Scientist: The target is the conjugal transfer protein TraA from Alphaproteobacteria.
Target sequence: MPEGRHIDPDVRDQRAARALALEEETRSDRALRADRFVEDWTRHARRAAAFDRNGERWRGDEVREAMTGMAKSLERDPQLESLLRNRVKELGIRSSGGASLSHDLQNWLGLSRGRGLGR
Starting nanobody, the first parent: QVQLVESGGGLAKPGGSLRLSCVATGTDVSLNLVGWYRQAPGKDRELVAEITIFGSTDYADSVKGRFTISRDDAKNAVYLQMSDLKSEDTAVYYCNIFVIDTEGRGFGFIEYWGQGTRVTVSS

A model of the two together, with the target as the first chain:
């Protein structure tokens, strides 16, 4: 075999195209998960506020407990956590001085109980 | 200043239809969680339908399949198409915008409400 390894140019191009497609699918999946987290967080916040408004605070607390679980799940999902750090305002968080996003969200939950600013 | 103006309420017969409208000024309906609530006499205000910034919708069980929420971003408006109306749909209907505020308030949330539009369903 006088030549070294020789890869068909069409095979090389197909491999590169598949790699780029996989990278795009991975980015899209992470973006969708971040959007879903923001959507669920906001819906739950509204639901808790509605229970509090109707005098059913313990039902609001059940919703806030579920939201606590969402916040803590970020401790086990650093890729999602990283994406959400660029979107903290959508979650109701002002910039904090370095607390984990899980802790910031749990702090928000404590501050948000019965504190609707409706007009 | 945020203002929400509802319209489209009125008297309907059972099985009839109405289309409620909510036009917002001072905020963007496409960037917030928007919905319709209703309050019947002697009852608590209840969520009827909501639409998220991503376009996902959710409905109270009592109206699923009969009511449709939609949004027109160009008109900054939210609609509730009500079909197959029943007497139990009689209520004052309120437009609500829920903002999980970041604009300098930094904690909690803000809700904006319209003044309501009355729907009466009777034979």
């Amino acid at each position: 075999m006088p030549e070294g390894r020789h890869i068909d140019p069409d095979v090389r191009d197909q491999r590169a195209a598949r790699a780029l497609a996989l990278e795009e699918e991975t980015r899209s999946d992470r973006a969708l998960r971040a959007d879903r987290f923001v959507e669920d967080w906001t819906r739950h916040a509204r639901r808790a506020a509605a229970f509090d408004r109707n005098g059913e605070r313990w039902r609001g607390d059940e919703v806030r407990e579920a939201m606590t679980g969402m916040a803590k799940s970020l401790e086990r999902d650093p890729q999602l956590e990283s994406l959400l750090r660029n979107r903290v305002k959508e979650l109701g968080i002002r910039s904090s001085g370095g607390a984990s996003l899980s802790h910031d969200l749990q702090n928000w939950l404590g501050l948000s109980r019965g504190r609707g600013l409706g007009r | 200043q945020v203002q929400l103006v509802e319209s489209g309420g009125g008297l309907a017969k059972p099985g009839g239809s109405l289309r409620l409208s909510c036009v917002a000024t001072g905020t963007d309906v496409s960037l917030n969680l928007v919905g319709w609530y209703r309050q019947a006499p002697g009852k608590d205000r209840e969520l009827v339908a909501e639409i998220t910034i991503f376009g996902s919708t959710d409905y109270a069980d009592s109206v699923k399949g009969r009511f449709t929420i939609s949004r027109d971003d160009a008109k900054n408006a939210v609609y509730l198409q009500m079909s197959d109306l029943k007497s139990e749909d009689t209520a004052v209907y309120y437009c609500n915008i829920f903002v999980i505020d970041t604009e300098g308030r930094g904690f909690g949330f803000i809700e904006y409400w319209g003044q309501g539009t009355r729907v009466t369903v009777s034979s």
Structures and outcomes here are all computed from modelled interfaces; none has been measured in an experiment. The first trial makes one replacement, S56T, in CDR2, counting residues sequentially along the chain. What does Ser56 do in the parent?

Colleague: It hydrogen-bonds to the target's Glu39. With threonine there, the nanobody is expected to be a weaker binder, and the model no longer places it confidently. Threonine keeps the hydroxyl, so the extra methyl may be what fits poorly, but that is only an inference. Ser56 stays.

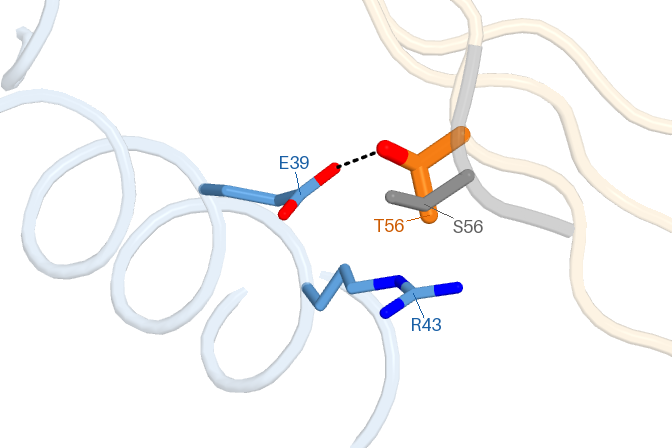
S56T near the target's Glu39 and Arg43, with the old side chain in gray, the new one in orange and the target's residues in blue. Throughout, dashed lines are the polar contacts of just the one model drawn; the text goes by what most predictions agree on, which may be fewer bonds.

Scientist: The next trial pairs F54R in CDR2 with G108D in CDR3. Phe54 packs against the target's Asp35 and Glu39, while Gly108 uses its backbone to hydrogen-bond with the target's Trp108. Does arginine gain from those two acids?

Colleague: Not in the prediction. The pair ranks far lower than the parent, with no trustworthy placement on the target. Opposite charges at position 54 would suggest the reverse, so the contacts don't explain the result, and the trial can't say which replacement does the harm. Neither is kept.

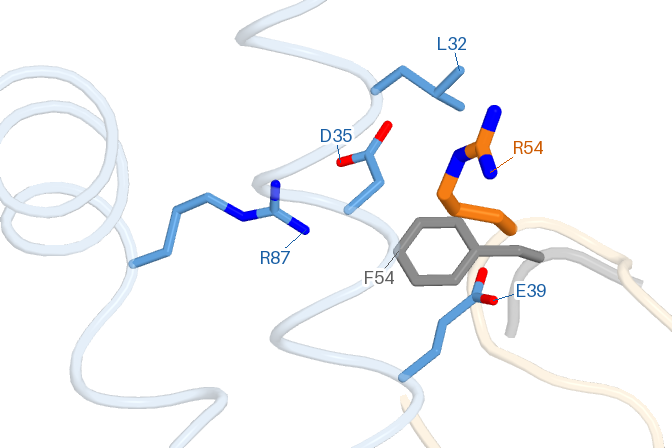
F54R beside the target's Leu32, Asp35, Glu39 and Arg87.

Scientist: Then G108R, alone. The parent still has Gly108, with its backbone hydrogen bond to the target's Trp108.

Colleague: Predicted binding is sharply reduced, and the binding pose becomes uncertain. Here one replacement carries the whole effect. Glycine has no side chain, so a likely reason is that a long arginine doesn't fit where the loop runs close to the target. Gly108 remains.

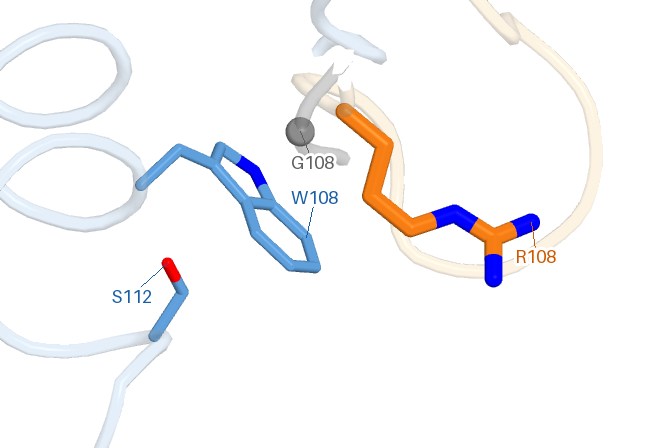
G108R beside the target's Trp108 and Ser112.

Scientist: Four replacements come together next: I53K and S56T in CDR2, G106D and F107G in CDR3. Ile53 has no steady contact, Ser56 hydrogen-bonds to the target's Glu39, Gly106 only grazes the target's Gly92 to Arg94, and Phe107 packs on its Leu111 and Arg115.

Colleague: This combination is predicted to bind better, so all four replacements enter the new parent. The pose shifts. Lys53 forms a salt bridge with the target's Glu90, though it also sits near the like-charged Arg87. Thr56 keeps the hydrogen bond to Glu39 and packs on it too. Asp106 makes a backbone hydrogen bond to the target's Trp108, while Gly107 has only slight contact.

Scientist: So S56T is good after all?

Colleague: That can't be said. It loses alone in the first parent and is here one of four. The new salt bridge from Lys53 may help, but no single replacement earns the credit.

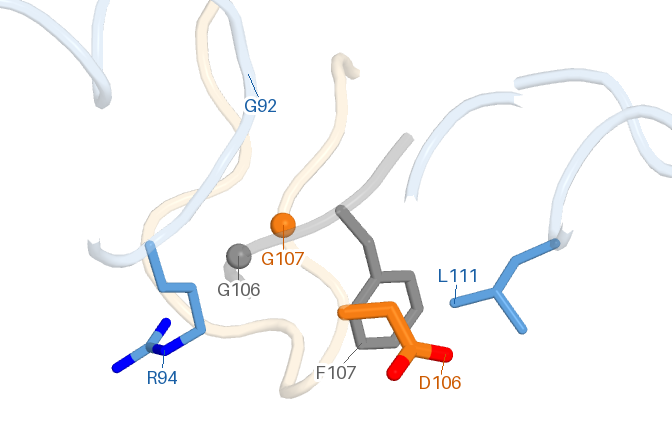
G106D and F107G near the target's Gly92, Arg94 and Leu111, with the old binder laid onto the new pose.

Scientist: From that parent: F54H, T56N, G107D and E111Q. Phe54 packs on the target's Asp35, Val38 and Glu39, Thr56 bonds to Glu39, Gly107 has little contact, and Glu111, late in CDR3, forms a salt bridge with the target's Arg53.

Colleague: The variant ranks lower. His54 and Asn56 both hydrogen-bond to the target's Glu39, and Asp107 gains a salt bridge with its Arg94. Gln111, however, has no charge to pair with Arg53 and makes only marginal contact. That lost salt bridge may outweigh the gains, though four replacements at once leave this open. The parent stands.

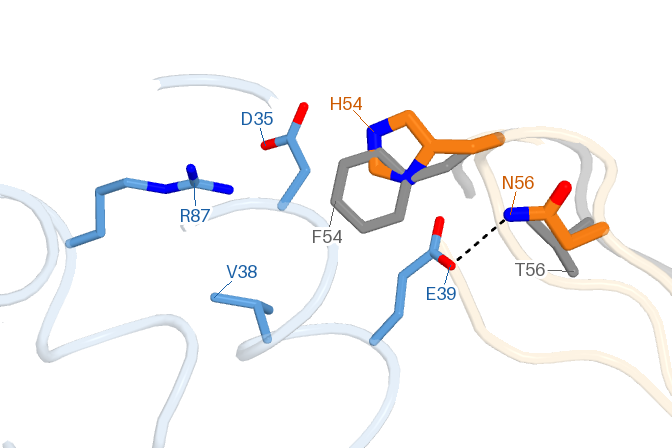
F54H and T56N near the target's Asp35, Val38, Glu39 and Arg87.

Scientist: Now T52Y in CDR2 with D101Y, G108V and F109Y in CDR3. Thr52 hydrogen-bonds to the target's Glu39 and packs on Arg43, Asp101 forms a salt bridge with Arg119, Gly108 pairs backbone to backbone with Gly92, and Phe109 packs on Ala45, Leu91, Gly92 and Trp108.

Colleague: It is expected to be a much weaker binder, and the model can't settle on a pose. Three of the four side chains grow, so crowding is a plausible cause, but the trial can't divide the blame. None is carried forward.

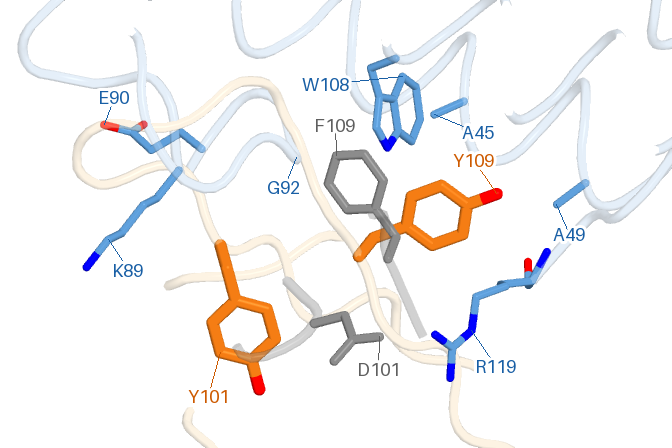
F109Y and D101Y near the target's Ala45, Ala49, Lys89, Glu90, Gly92, Trp108 and Arg119, with the variant laid onto the earlier design's pose.

Scientist: Another set of four: F54M and D58I in CDR2, G107N and G108W in CDR3. Phe54 and Gly108 have the contacts already described, Asp58 forms a salt bridge with the target's Arg43, and Gly107 touches little.

Colleague: Predicted binding is again much reduced, with no dependable pose. Isoleucine can't replace Asp58's charge, and tryptophan is very bulky where glycine sat; either could contribute, but nothing here separates them. The parent is unchanged.

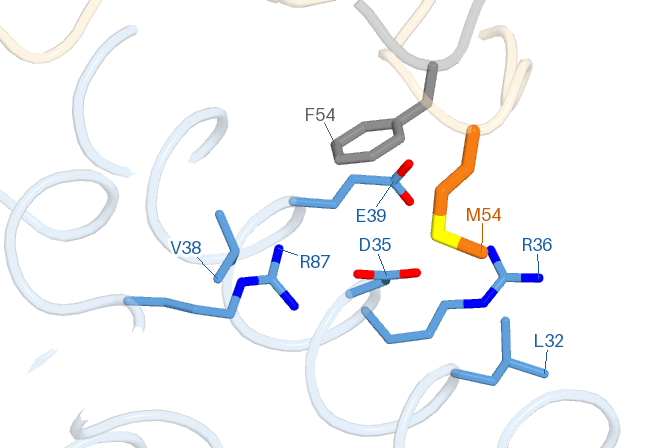
F54M near the target's Leu32, Asp35, Arg36, Val38, Glu39 and Arg87.

Scientist: F98Y is a smaller step, a single hydroxyl in CDR3. Phe98 packs on the target's Thr42, Ala45 and Arg46.

Colleague: Even so, the tyrosine variant is predicted to bind worse. Tyr98 keeps all that packing and its side chain adds a hydrogen bond to the backbone of Arg46, so the contacts don't explain the loss. Phe98 stays.

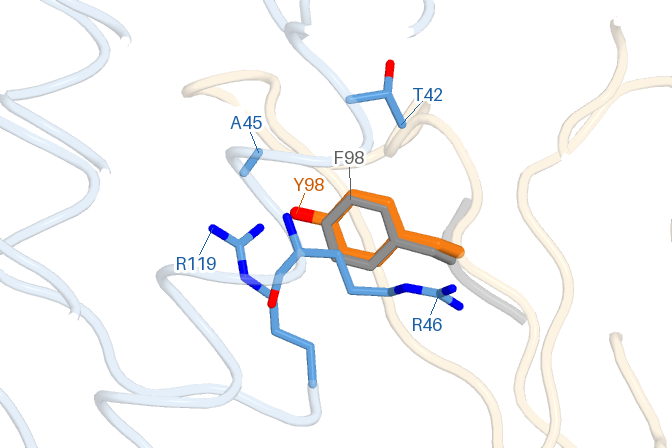
F98Y near the target's Thr42, Ala45, Arg46 and Arg119.

Scientist: Next, G35Q at the CDR1 end and I100V in CDR3. Gly35 lies just within reach of the target's Arg46; Ile100 packs on its Lys89 and Glu90.

Colleague: This pair ranks far lower, and its placement is unreliable. I100V only trims a side chain, whereas G35Q adds a large polar one, so G35Q may be the bigger disturbance. That remains a guess without the single replacements. Both are dropped.

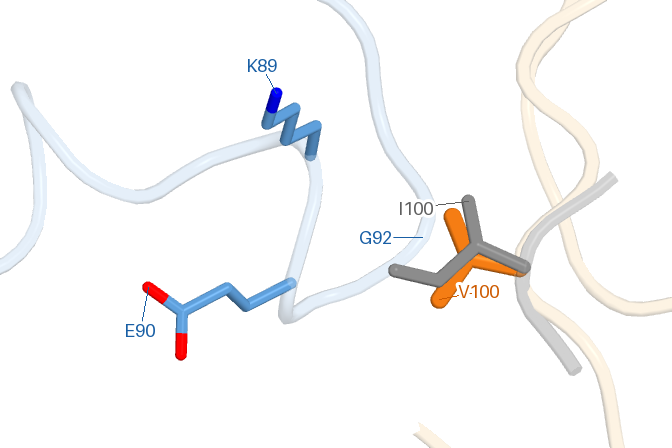
I100V near the target's Lys89, Glu90 and Gly92.

Scientist: L31E in CDR1 and G107T in CDR3 follow. Leu31 has no steady contact with the target, and Gly107 still makes only slight ones.

Colleague: Together they are expected to make a stronger binder, and both join the parent. Glu31 also lacks a steady contact. Thr107 does more: its side chain hydrogen-bonds to the backbone of the target's Gly92 and packs on Arg94, while its own backbone bonds to Trp108. Those contacts make Thr107 the likelier contributor, but the two aren't tested apart.

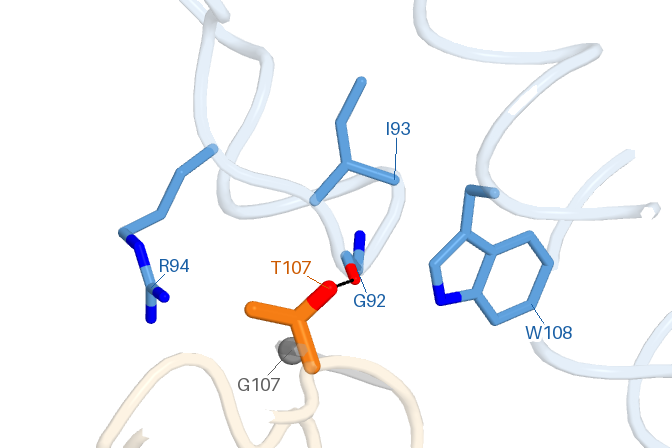
G107T near the target's Gly92, Ile93, Arg94 and Trp108.

Scientist: V34I in CDR1 is tried with F98N in CDR3. Val34 barely reaches the target's Arg46, and Phe98 packs as before.

Colleague: The variant is predicted to bind far worse, without a confident position on the target. Asparagine is smaller and polar, so it probably can't replace phenylalanine's packing on Thr42, Ala45 and Arg46. V34I may also matter. The parent keeps Val34 and Phe98.

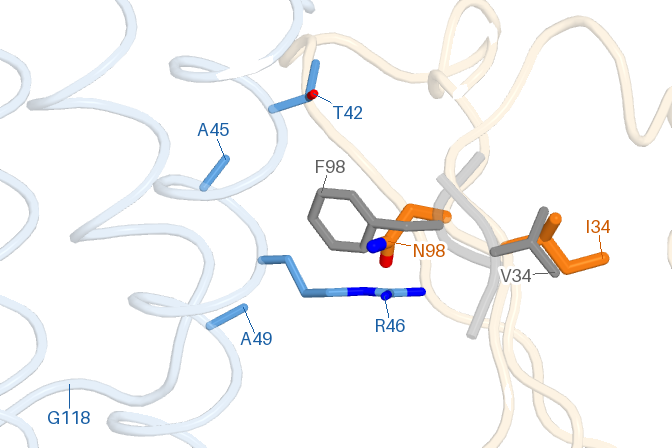
F98N and V34I near the target's Thr42, Ala45, Arg46, Ala49 and Gly118.

Scientist: E111Q returns, this time alone. Glu111 still holds its salt bridge with the target's Arg53.

Colleague: Alone, it ranks far lower than the parent. Gln111 only brushes the target's Arg46 and Ala49, and the salt bridge is gone. Glutamine is close to glutamate in size but uncharged, so the missing charge is the likely reason. Glu111 stays.

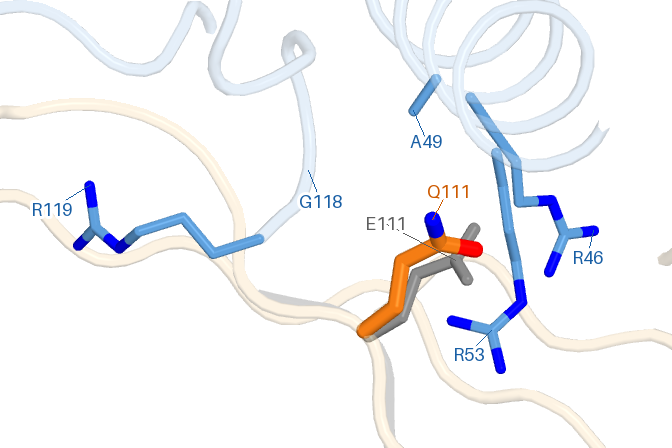
E111Q near the target's Arg46, Ala49, Arg53, Gly118 and Arg119.

Scientist: What about I100P in CDR3, where Ile100 packs on the target's Lys89 and Glu90?

Colleague: Predicted binding is improved, and Pro100 enters the parent. It packs on Glu90 but no longer on Lys89, and the binder's Lys53 again sits near the like-charged Arg87. On contacts alone this looks no better, so they don't explain the gain.

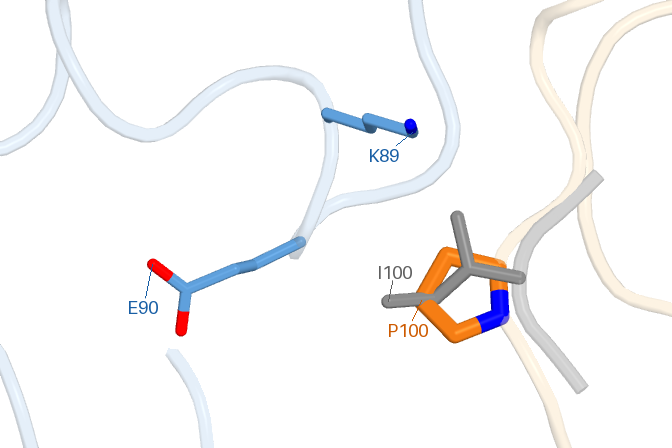
I100P near the target's Lys89 and Glu90.

Scientist: E50I swaps a charged CDR2 residue for a greasy one. Glu50 forms salt bridges with the target's Arg43 and Arg46.

Colleague: It is expected to be a far weaker binder, and the model loses confidence in the pose. Isoleucine has no charge to offer two arginines, which is the likely reason. Glu50 is retained.

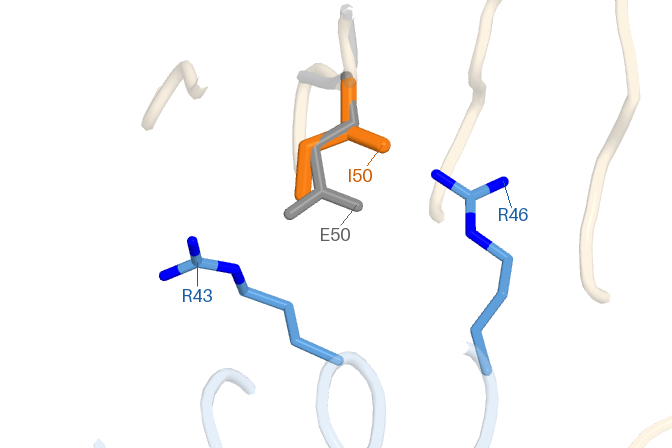
E50I near the target's Arg43 and Arg46, with the variant laid onto the earlier design's pose.

Scientist: D106Y, in CDR3, also removes an acid. Asp106 packs on the target's Arg115 and forms a salt bridge with it.

Colleague: Here predicted binding is essentially unchanged. Tyr106 still packs on Arg115, and its backbone gains a hydrogen bond to Arg119. Those contacts may offset the lost salt bridge. With no clear gain, the parent keeps Asp106.

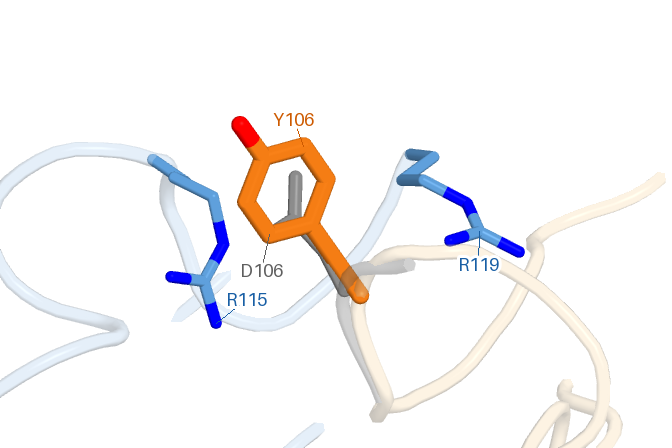
D106Y near the target's Arg115 and Arg119.

Scientist: And G104D, also in CDR3? Gly104 makes a backbone hydrogen bond to the target's Arg94.

Colleague: This one ranks lower. Asp104 hardly meets Arg94, despite the opposite charges. Thr102 loses its backbone hydrogen bond to Arg94, and Thr107 loses both its bond to Gly92 and its packing on Arg94. The added side chain may disturb the loop's fit. Gly104 stays.

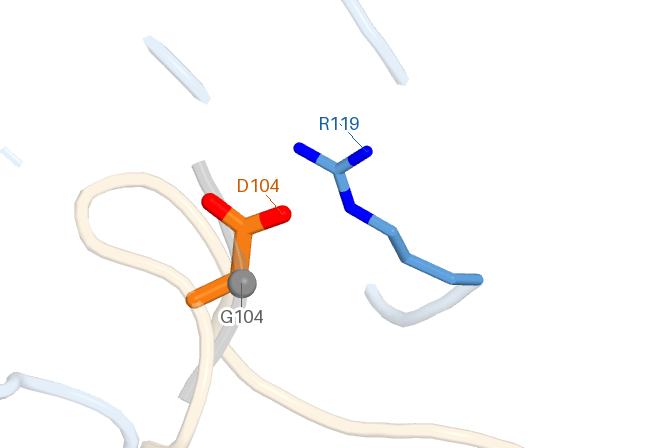
G104D near the target's Arg119.

Scientist: Which design is the overall best?

Colleague: The parent that contains I100P. Relative to the start it carries L31E, I53K, S56T, I100P, G106D and F107T, and it is predicted to bind far better.
Final design: QVQLVESGGGLAKPGGSLRLSCVATGTDVSENLVGWYRQAPGKDRELVAEITKFGTTDYADSVKGRFTISRDDAKNAVYLQMSDLKSEDTAVYYCNIFVPDTEGRDTGFIEYWGQGTRVTVSS

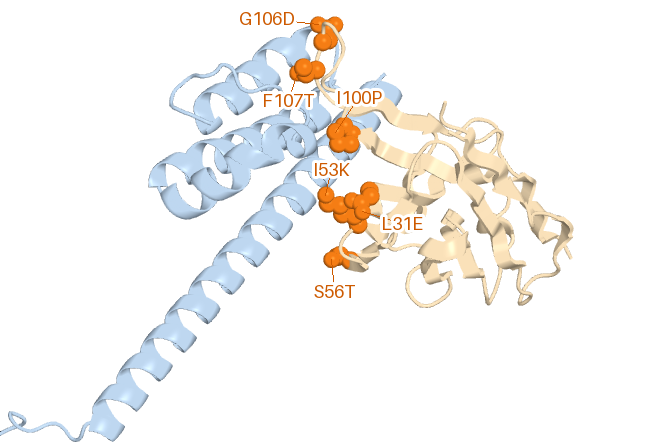
The whole final complex, with the target in pale blue, the binder in pale orange and the side chains that differ from the start as orange spheres.

Scientist: So what does this target want from a binder?

Colleague: The predictions favor acids facing its arginines. Glu50 pairs with the target's Arg43 and Arg46, and Glu111 with Arg53; losing either charge alone is costly. Asp58 also pairs with Arg43, though its replacement is tested only in a group. Position 106 is more forgiving, accepting aspartate or tyrosine.

Phe98 should stay a plain aromatic, packed on Thr42, Ala45 and Arg46. Around the target's Glu39, small hydroxyl residues at 52 and 56 suit the final design, but S56T fails alone in the starting one, so its value may depend on context. Lys53 reaches Glu90, and Phe54 packs near Asp35 and Glu39; every replacement of Phe54 sits in a losing group, so its own importance is unproven.

In CDR3, keep glycine at 104 and 108, where the backbone meets the target. G104D and G108R each lose alone. Thr107 and Pro100 fit the best design, though only I100P is isolated as a gain. Above all, avoid removing the acids at 50 and 111, or adding side chains where the loop needs glycine.